# Nanobody mutants against a DUF309 domain-containing protein from Planococcaceae

Target sequence: MHLANHEAFQAYFYHYLVTEDYFECHEVLEELWKEVAPRDKSHLLVAFILVATSMYHWRRGNTKGATKSLTKALVLLEINASEVDSYVDSKKLEQQIQSKLIDISNEEAFSPVVFIVTSGTLAAAIEQFPEKQQVTDALIHRHTLRDRTEVIEARKQALHKRQR

Starting nanobody, numbered sequentially along the chain: EVQLVESGGGLVQPGGSLRLSCTASGMIFSINLMGWYRQAPGNQRELAATIFDDDEPFYADSVKGRFTISRDKNTVYLQMNSLKPEDTAVYYCHLLNIPRRGSLTEYWGQGTQVTVSS

Predicted starting complex, target first:
């Protein structure tokens, strides 16, 4: 199955690029991963999950978690580079990740990794995605219920960072 | 300065096994990964296996199920089983060191030849 046609893959890029909801990015793509490649921790989907996980941690001040996740993503992007090139510019993505790892280590302000979407199918689906999602309360409720634990943990980490 | 000391290469028949080891000396920061890249004649150097400081391993598809990477602090081991002629390459120990502050640093060993031939 070509991932550009899968709704969860489209949702990942919409939330990553448009809403900047990295928690939702993780959730939708983890569900896809379990469906199409269960237990394959080297799959390209895990690379995208780890990018979102890193941005989630970095924005909340967890630089250790952000660095670990993004480094794992870099390794997985290298392993899967030819398939990743079907959807985004993999060379530019790797270059950005290396630059962001330096930024994180130097405690720079949050600035997310940017995907350059190269699949026309995926780009078109992302642009059409908001009309499909805005009409369903079920997605809103699912997002709210999933977000509680990470909100509590992010608040704890932000408090510790400010007290330093 | 980090130095990488490799051992364990050699000549083996198809189906055989070899074990590589690599020890890093010098300052290594908290987040790092160690492993092996390999390069066959006429090919680009490619990742074979790598392992993080928290013992999480990653494998190229071409070696999954046959190679096992493991780590004890600054020493990494690659157990290579069911070797195929396609595994013939120079294997380079690799360390990527990710400090809390500063630049990413990369270190490479001198390489060790693995030859799988009948």
């Amino acid at each position: 199955m070509h991932l550009a046609n899968h709704e969860a893959f489209q949702a990942y890029f919409y939330h990553y690029l448009v809403t900047e909801d990295y928690f939702e990015c993780h959730e939708v793509l983890e569900e896809l991963w379990k469906e199409v490649a269960p237990r394959d921790k080297s799959h390209l989907l895990v690379a995208f999950i780890l990018v979102a996980t890193s941005m989630y941690h970095w924005r909340r001040g967890n630089t250790k978690g952000a660095t670990k996740s993004l480094t794992k993503a870099l390794v997985l992007l290298e392993i899967n580079a030819s398939e990743v090139d079907s959807y985004v510019d993999s060379k530019k993505l790797e270059q950005q990740i290396q630059s962001k790892l330096i930024d994180i280590s130097n405690e720079e302000a949050f600035s997310p990794v940017v995907f350059i979407v190269t699949s026309g199918t995926l780009a078109a689906a992302i642009e059409q995605f908001p009309e499909k999602q805005q009409v369903t309360d079920a997605l809103i409720h699912r997002h709210t219920l999933r977000d509680r634990t990470e909100v509590i943990e992010a608040r704890k980490q932000a408090l510790h960072k400010r007290q330093r | 300065e980090v130095q990488l000391v490799e051992s364990g290469g050699g000549l083996v028949q198809p189906g055989g096994s070899l074990r590589l080891s690599c020890t890093a000396s010098g300052m290594i920061f908290s987040i790092n990964l160690m492993g092996w890249y390999r390069q066959a004649p006429g090919n680009q150097r490619e990742l074979a296996a790598t392992i993080f400081d928290d013992d999480e391993p990653f494998y190229a598809d071409s070696v999954k199920g046959r190679f096992t990477i493991s780590r004890d602090k600054n020493t990494v081991y690659l157990q290579m089983n069911s070797l195929k002629p396609e595994d013939t390459a120079v294997y380079y120990c690799h360390l990527l060191n990710i400090p809390r502050r500063g630049s990413l640093t990369e270190y490479w060993g001198q390489g060790t030849q693995v030859t799988v031939s009948s």

All structures and binding outcomes described here rest on computed predictions, and none was measured.

## Y59L+P99N

In the starting nanobody, Y59 in CDR2 grazed the target's S42 and I79, while P99 in CDR3 brushed its S105. With Y59L+P99N, the prediction was a far worse binder.

The mutant could not be placed reliably on the target, so its contacts were unknown. Both original residues had been peripheral, which suggests that one or both helped shape the nanobody itself. The starting design was kept.

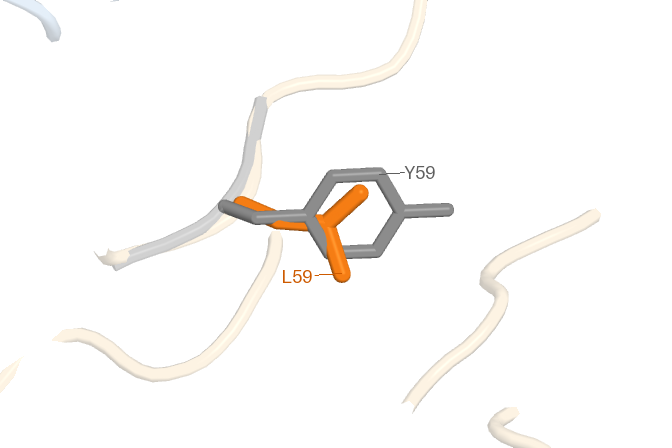
Y59L laid onto the earlier pose, with the old side chain gray, the new one orange and no target residue (blue in these close-ups) near enough to draw. The close-ups each come from a single predicted structure, whose polar contacts are dashed; the text counts only contacts that most of the models share.

## D54E+L104S

The nanobody's D54 in CDR2 formed a salt bridge with target K72, and its L104 in CDR3 rested against target Q98 and L101. The complex bearing D54E+L104S was predicted to be much looser than the starting one.

No trustworthy binding arrangement emerged. Glutamate keeps the charge but lengthens the reach, while serine gives up leucine's hydrophobic surface. Either could have caused the decline, and neither was kept.

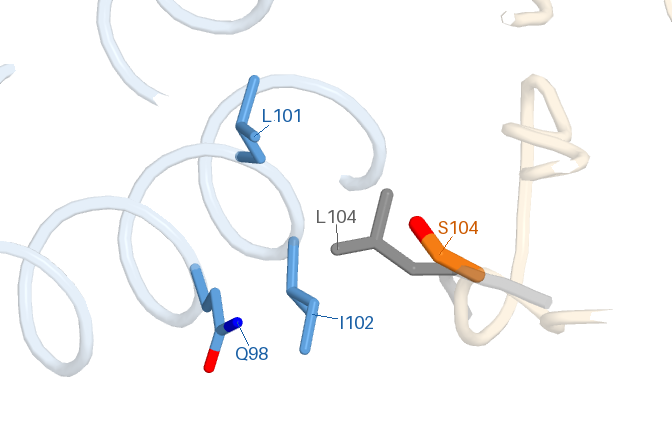
L104S laid onto the earlier pose, beside target Q98, L101 and I102.

## F29S+S103G

Neither F29 in the nanobody's CDR1 nor S103 in its CDR3 had a lasting contact with the target. What happened to predicted binding with F29S+S103G was that it went up.

S29 stayed out of the interface, G103 lightly met target I102 and S105, and the nanobody's D54 gained a salt bridge to target K68. Glycine may have let CDR3 settle closer to the helix, though the two mutations were never separated. Both were carried forward in the best design so far.

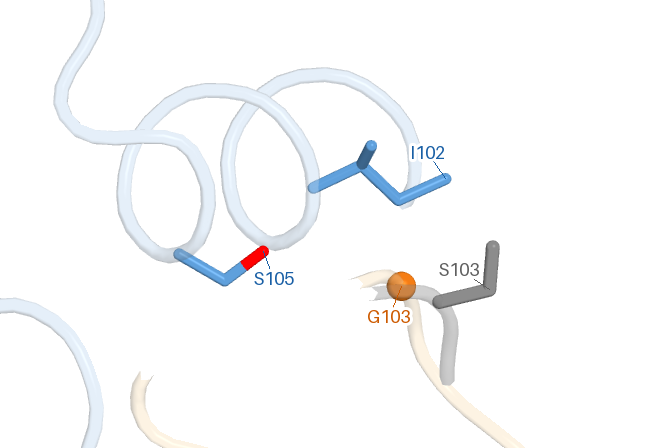
S103G with target I102 and S105.

## P99T

The nanobody's P99 sat in CDR3 at the fringe of target S105. P99T was best thought of as a downgrade to predicted binding and was dropped.

Threonine made the same faint contact. Elsewhere, the nanobody's G102 lost its backbone hydrogen bond to target N106, while its framework K64 gained a salt bridge to target D40. Proline's ring restricts the backbone, so replacing it may have left the loop less ready to bind.

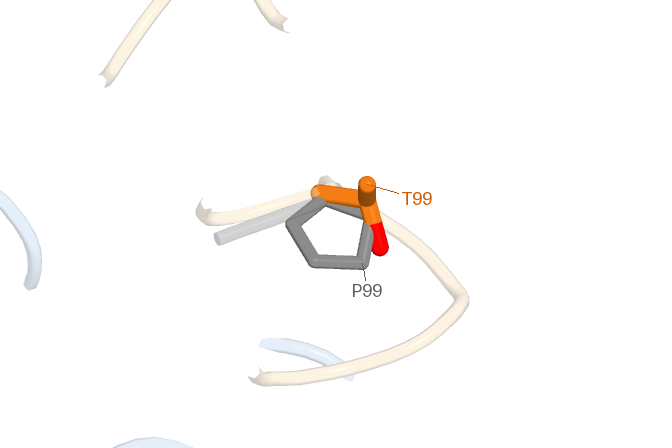
P99T, with no target residue close enough to draw.

## Y59E+G102A

In the best design so far, Y59 in CDR2 skimmed target I79, and the backbone of G102 in CDR3 hydrogen-bonded to target N106. Y59E+G102A was computed to be a much poorer binder.

E59 only grazed target S42, and A102 only grazed target S105, without the bond to N106. The nanobody's D54 also lost its salt bridge to target K72. Alanine may have disfavored a turn that glycine allowed, or the missing tyrosine may have unsettled CDR2. Both mutations were discarded.

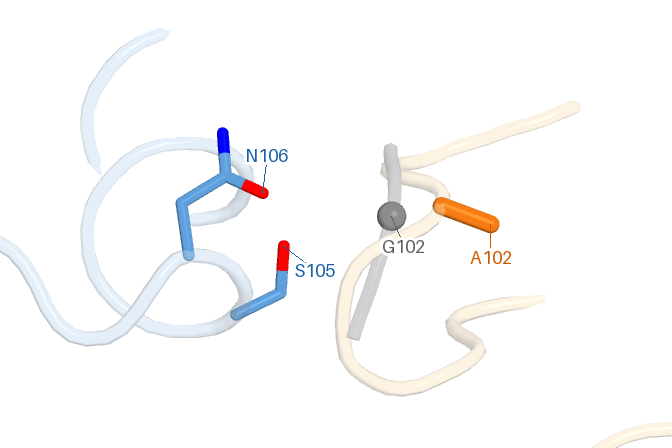
G102A with target S105 and N106.

## R101S

R101 in the nanobody's CDR3 made glancing contact with target S105 and E107. The modelled complex with R101S was likely looser than with the best design so far, so arginine stayed.

Serine had no persistent contact. The nanobody's G102 again lost its bond to target N106, and its K64 paired with target D40. A long, positive side chain probably suited acidic E107 even without a steady salt bridge.

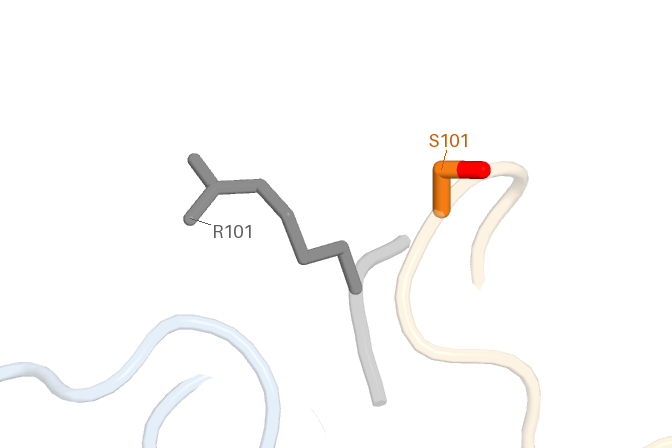
R101S, with the old binder laid onto the new pose and no target residue close enough to draw.

## I98Y

The nanobody's I98, in CDR3, lay against target T67 and T71. With I98Y, expected binding went down.

Tyrosine contacted target T67, L101 and S105 and hydrogen-bonded to the backbone of the latter two. However, it left T71, the nanobody's D54 lost its bridge to target K68, and its L104 parted from target Q98. The larger ring seemingly made its new contacts at the expense of the surrounding fit, and isoleucine was retained.

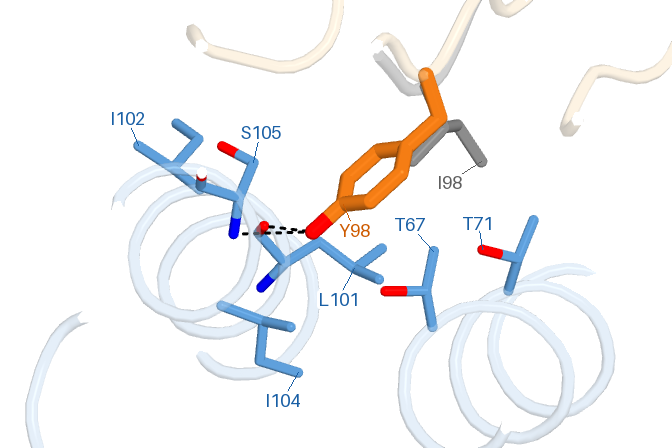
I98Y among target T67, T71, L101, I102, I104 and S105.

## D53N

D53 in the nanobody's CDR2 formed a salt bridge with target K68. D53N amounted to a large downgrade in predicted binding and was set aside.

Asparagine held no steady contact, and the losses spread. The nanobody's F52 left target V75, its D54 left target K72, and its I98 left target T67. Because asparagine is nearly the size of aspartate but neutral, negative charge was probably what this position offered the target's lysines.

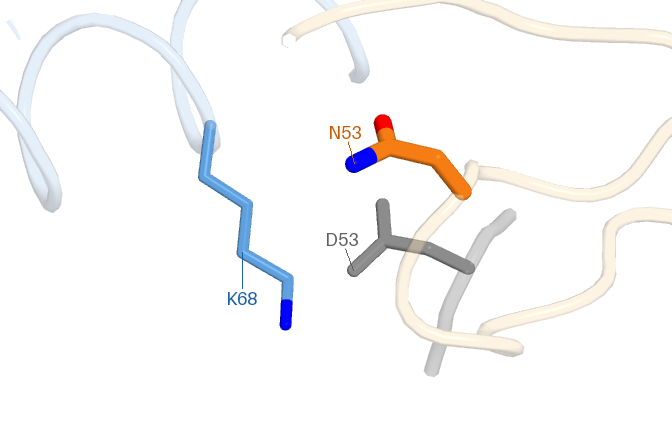
D53N with target K68.

## P99S

This mutant placed a small polar residue at the nanobody's P99, which had only brushed target S105. The prediction for P99S was a worse binder, and proline stayed.

Serine behaved like threonine: it still brushed S105, the bond from nanobody G102 to target N106 disappeared, and nanobody K64 paired with target D40. That an unbranched side chain also fell short pointed toward the loss of proline as the cause.

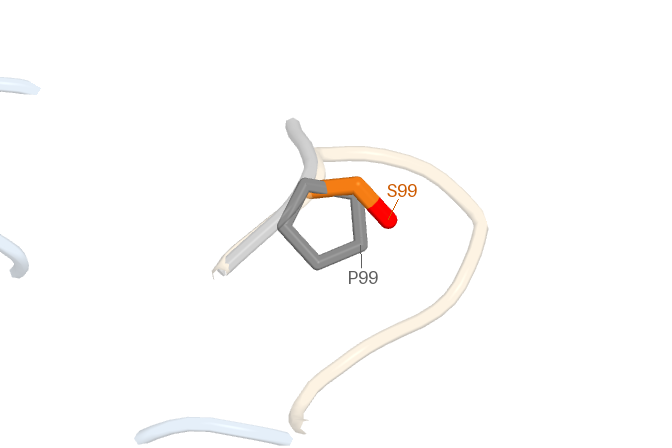
P99S, with no target residue near enough to show.

## E56Y

The nanobody's E56 in CDR2 was salt-bridged to target K72. The complex bearing E56Y was predicted to be looser than that of the best design so far.

Tyrosine lay against target K41 and K72 but could not form an ion pair. The nanobody's I98 lost target T67 and its G102 lost target N106, although its K64 gained the bridge to target D40. Opposite charge apparently served these lysines better than an aromatic surface, and glutamate was kept.

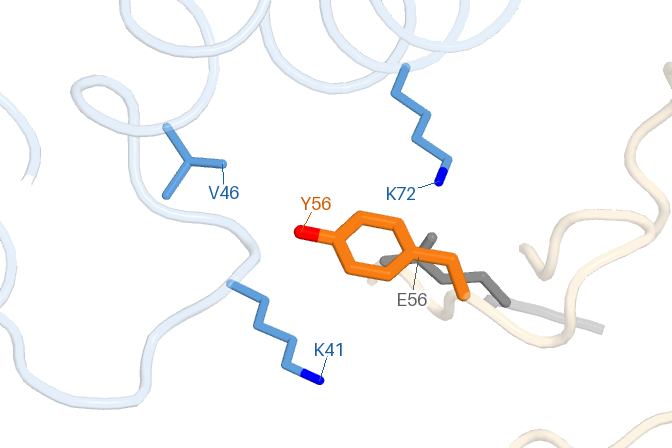
E56Y with target K41, V46 and K72.

## P99H

Here an aromatic ring replaced the nanobody's P99, at the edge of target S105. Computed binding fell with P99H, and the mutation was not adopted.

Histidine only grazed S105, and nanobody K64 again paired with target D40. This time the bond to target N106 survived, so its loss could not explain all the declines at this position. Proline's hold on the loop's shape remained the likeliest common factor.

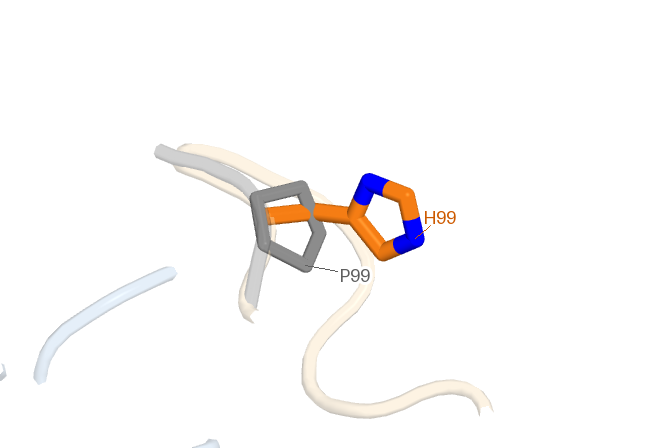
P99H, with no target residue in drawing range.

## F58W+R100Y

The nanobody's F58 in CDR2 covered target K72, V75 and L76, while its R100 in CDR3 just reached target S105. F58W+R100Y counted as a downgrade to modelled binding.

W58 contacted target I79 instead, and Y100 lay against target E107 and hydrogen-bonded to it. In CDR3, I98 gained target L101 and R101 gained a backbone bond to target S105. In CDR2, however, T50, F52 and D53 lost their contacts with target V75, T71 and K68, respectively. Tryptophan's bulk may have displaced CDR2, although neither mutation was tested alone. Both were dropped.

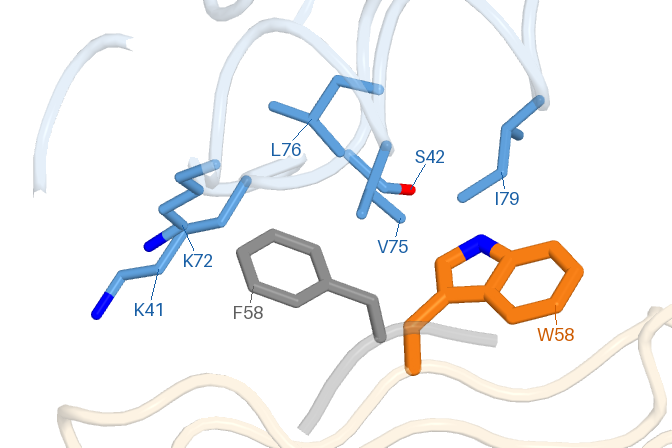
F58W among target K41, S42, K72, V75, L76 and I79.

## R101H+L104I

In the nanobody's CDR3, R101 skimmed target S105 and E107, and L104 leaned on target Q98 and L101. R101H+L104I was predicted to be a worse binder, so neither mutation was retained.

H101 kept the light contacts, I104 kept target L101 but lost Q98, and nanobody G102 lost its bond to target N106. Histidine is mostly uncharged at neutral pH, and isoleucine branches closer to the backbone than leucine. Weaker attraction to E107, altered packing or both could have been responsible.

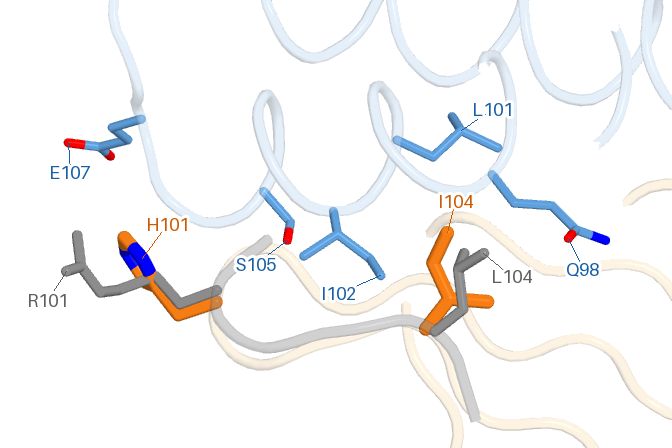
L104I and R101H with target Q98, L101, I102, S105 and E107.

## P57K

P57 in the nanobody's CDR2 had no sustained contact with the target. The complex bearing P57K was predicted to be tighter, and this mutant became the best design so far.

Lysine made no sustained contact either, and the nanobody's G102 and L104 lost their contacts with target N106 and Q98, respectively. The contacts therefore did not explain the gain. One possibility was that removing proline freed the backbone between the nanobody's E56 and F58.

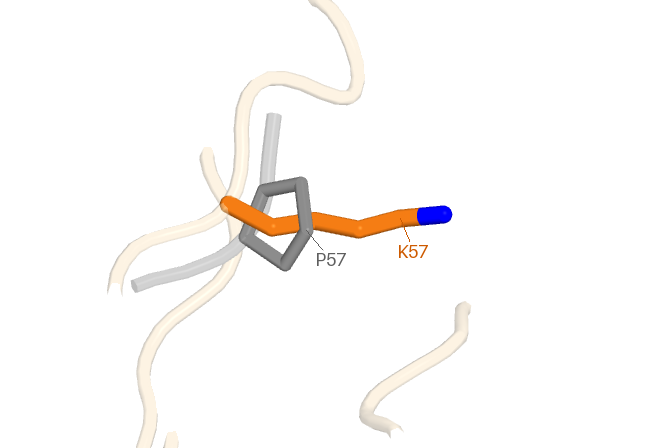
P57K, with no target residue close enough to appear.

## L33Y

The nanobody's L33 in CDR1 lightly touched target T71 and V75. With L33Y, predicted binding declined from that of the design carrying P57K, so leucine stayed.

Tyrosine pressed more fully against both target residues, with no other contact changes to account for the result. The ring may have been crowded, or its hydroxyl buried without a partner.

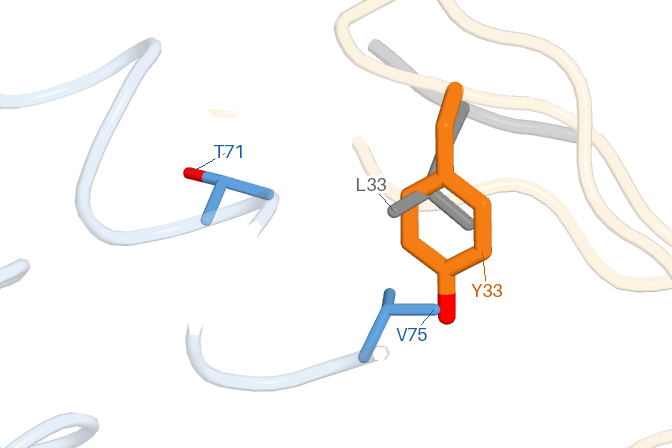
L33Y with target T71 and V75.

## F58V

The ring of the nanobody's F58, in CDR2, spanned target K72, V75 and L76. F58V was best thought of as an upgrade to predicted binding, and it was carried into the best design so far.

Valine gave up K72 but kept the hydrophobic V75 and L76. A compact side chain apparently served this patch with less crowding, a reading that also fitted the decline seen in the mutant containing tryptophan here.

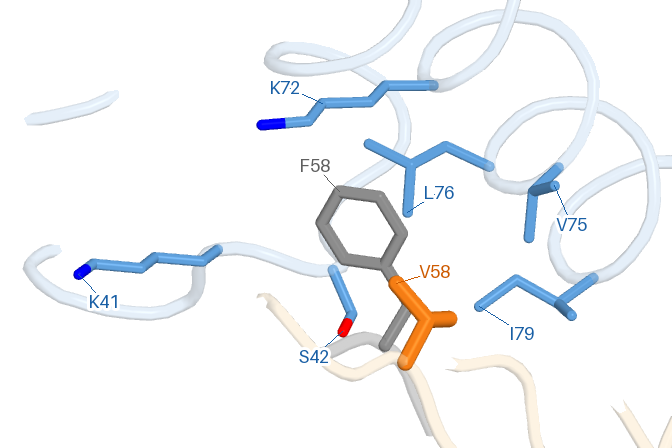
F58V among target K41, S42, K72, V75, L76 and I79.

## F52T

The nanobody's F52, also in CDR2, lay across target T71, K72 and V75. The prediction for F52T was a worse binder than the design carrying F58V, and phenylalanine was kept.

Threonine only grazed K72. The nanobody's L33 closed in on target V75, but that probably could not replace the broad nonpolar surface of the ring.

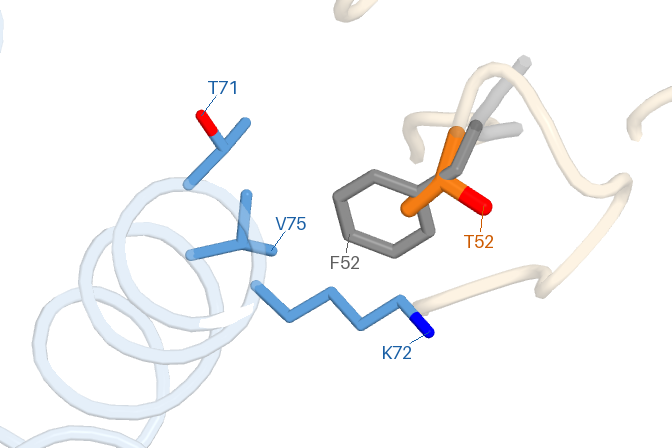
F52T with target T71, K72 and V75.

## F52Q

This mutant put a long polar side chain in place of the nanobody's F52, over target T71, K72 and V75. The modelled complex with F52Q was far looser than with the best design so far, and the mutation was dropped.

Glutamine reached T71 and K72 but not V75, which the nanobody's L33 again took up. It kept more contact than threonine yet fared worse, perhaps because its amide was costly to bury where the ring had been.

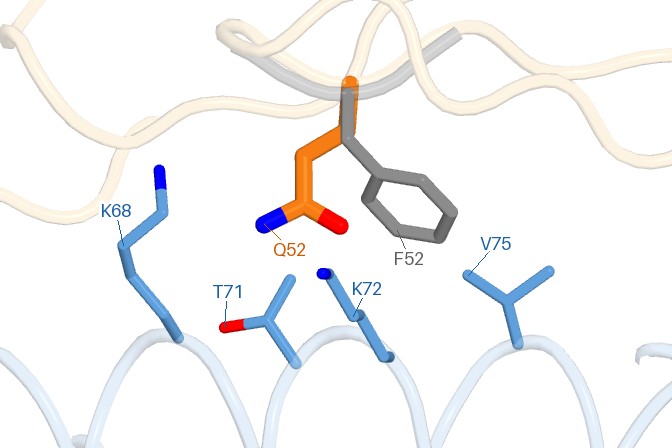
F52Q with target K68, T71, K72 and V75.

## What the predictions favored

The best design overall carried F29S+P57K+F58V+S103G. It was predicted to bind far better than the starting nanobody, with a confidently modelled interface.

Final sequence: EVQLVESGGGLVQPGGSLRLSCTASGMISSINLMGWYRQAPGNQRELAATIFDDDEKVYADSVKGRFTISRDKNTVYLQMNSLKPEDTAVYYCHLLNIPRRGGLTEYWGQGTQVTVSS

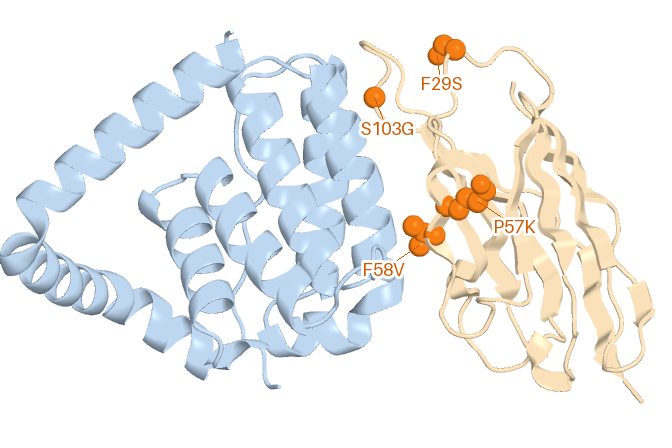
The final complex, with the target pale blue, the nanobody pale orange and the side chains that differ from the start shown as orange spheres.

The predictions favored fitted hydrophobic groups along the target helix bearing T71, V75, L76 and I79. On the nanobody, that meant an aromatic F52 and a compact V58, supported by L33, L47 and T50, with framework Y37 hydrogen-bonding to target E78.

Target K68 and K72 called for negative charge in CDR2. In the final model, nanobody D54 paired with both and E56 with K72. D53 no longer held a steady bridge, but neutralizing it earlier had been very costly.

In CDR3, aliphatic I98 and L104 together covered target T67, L101 and I102, while positive R100 and R101 paired with target E107. The backbone from P99 through G103 hydrogen-bonded to target S105, and the favored loop had proline at position 99 and glycines at 102 and 103.

The changes to avoid, by these predictions, were neutralizing nanobody D53 or E56, replacing P99 or R101, making position 52 polar, and putting bulky rings at 33 or 98. Changes at Y59, G102 and L104 also warranted caution, although they were only tried in paired mutations. Added contacts alone were a poor guide, since larger side chains often gained them while predicted binding fell.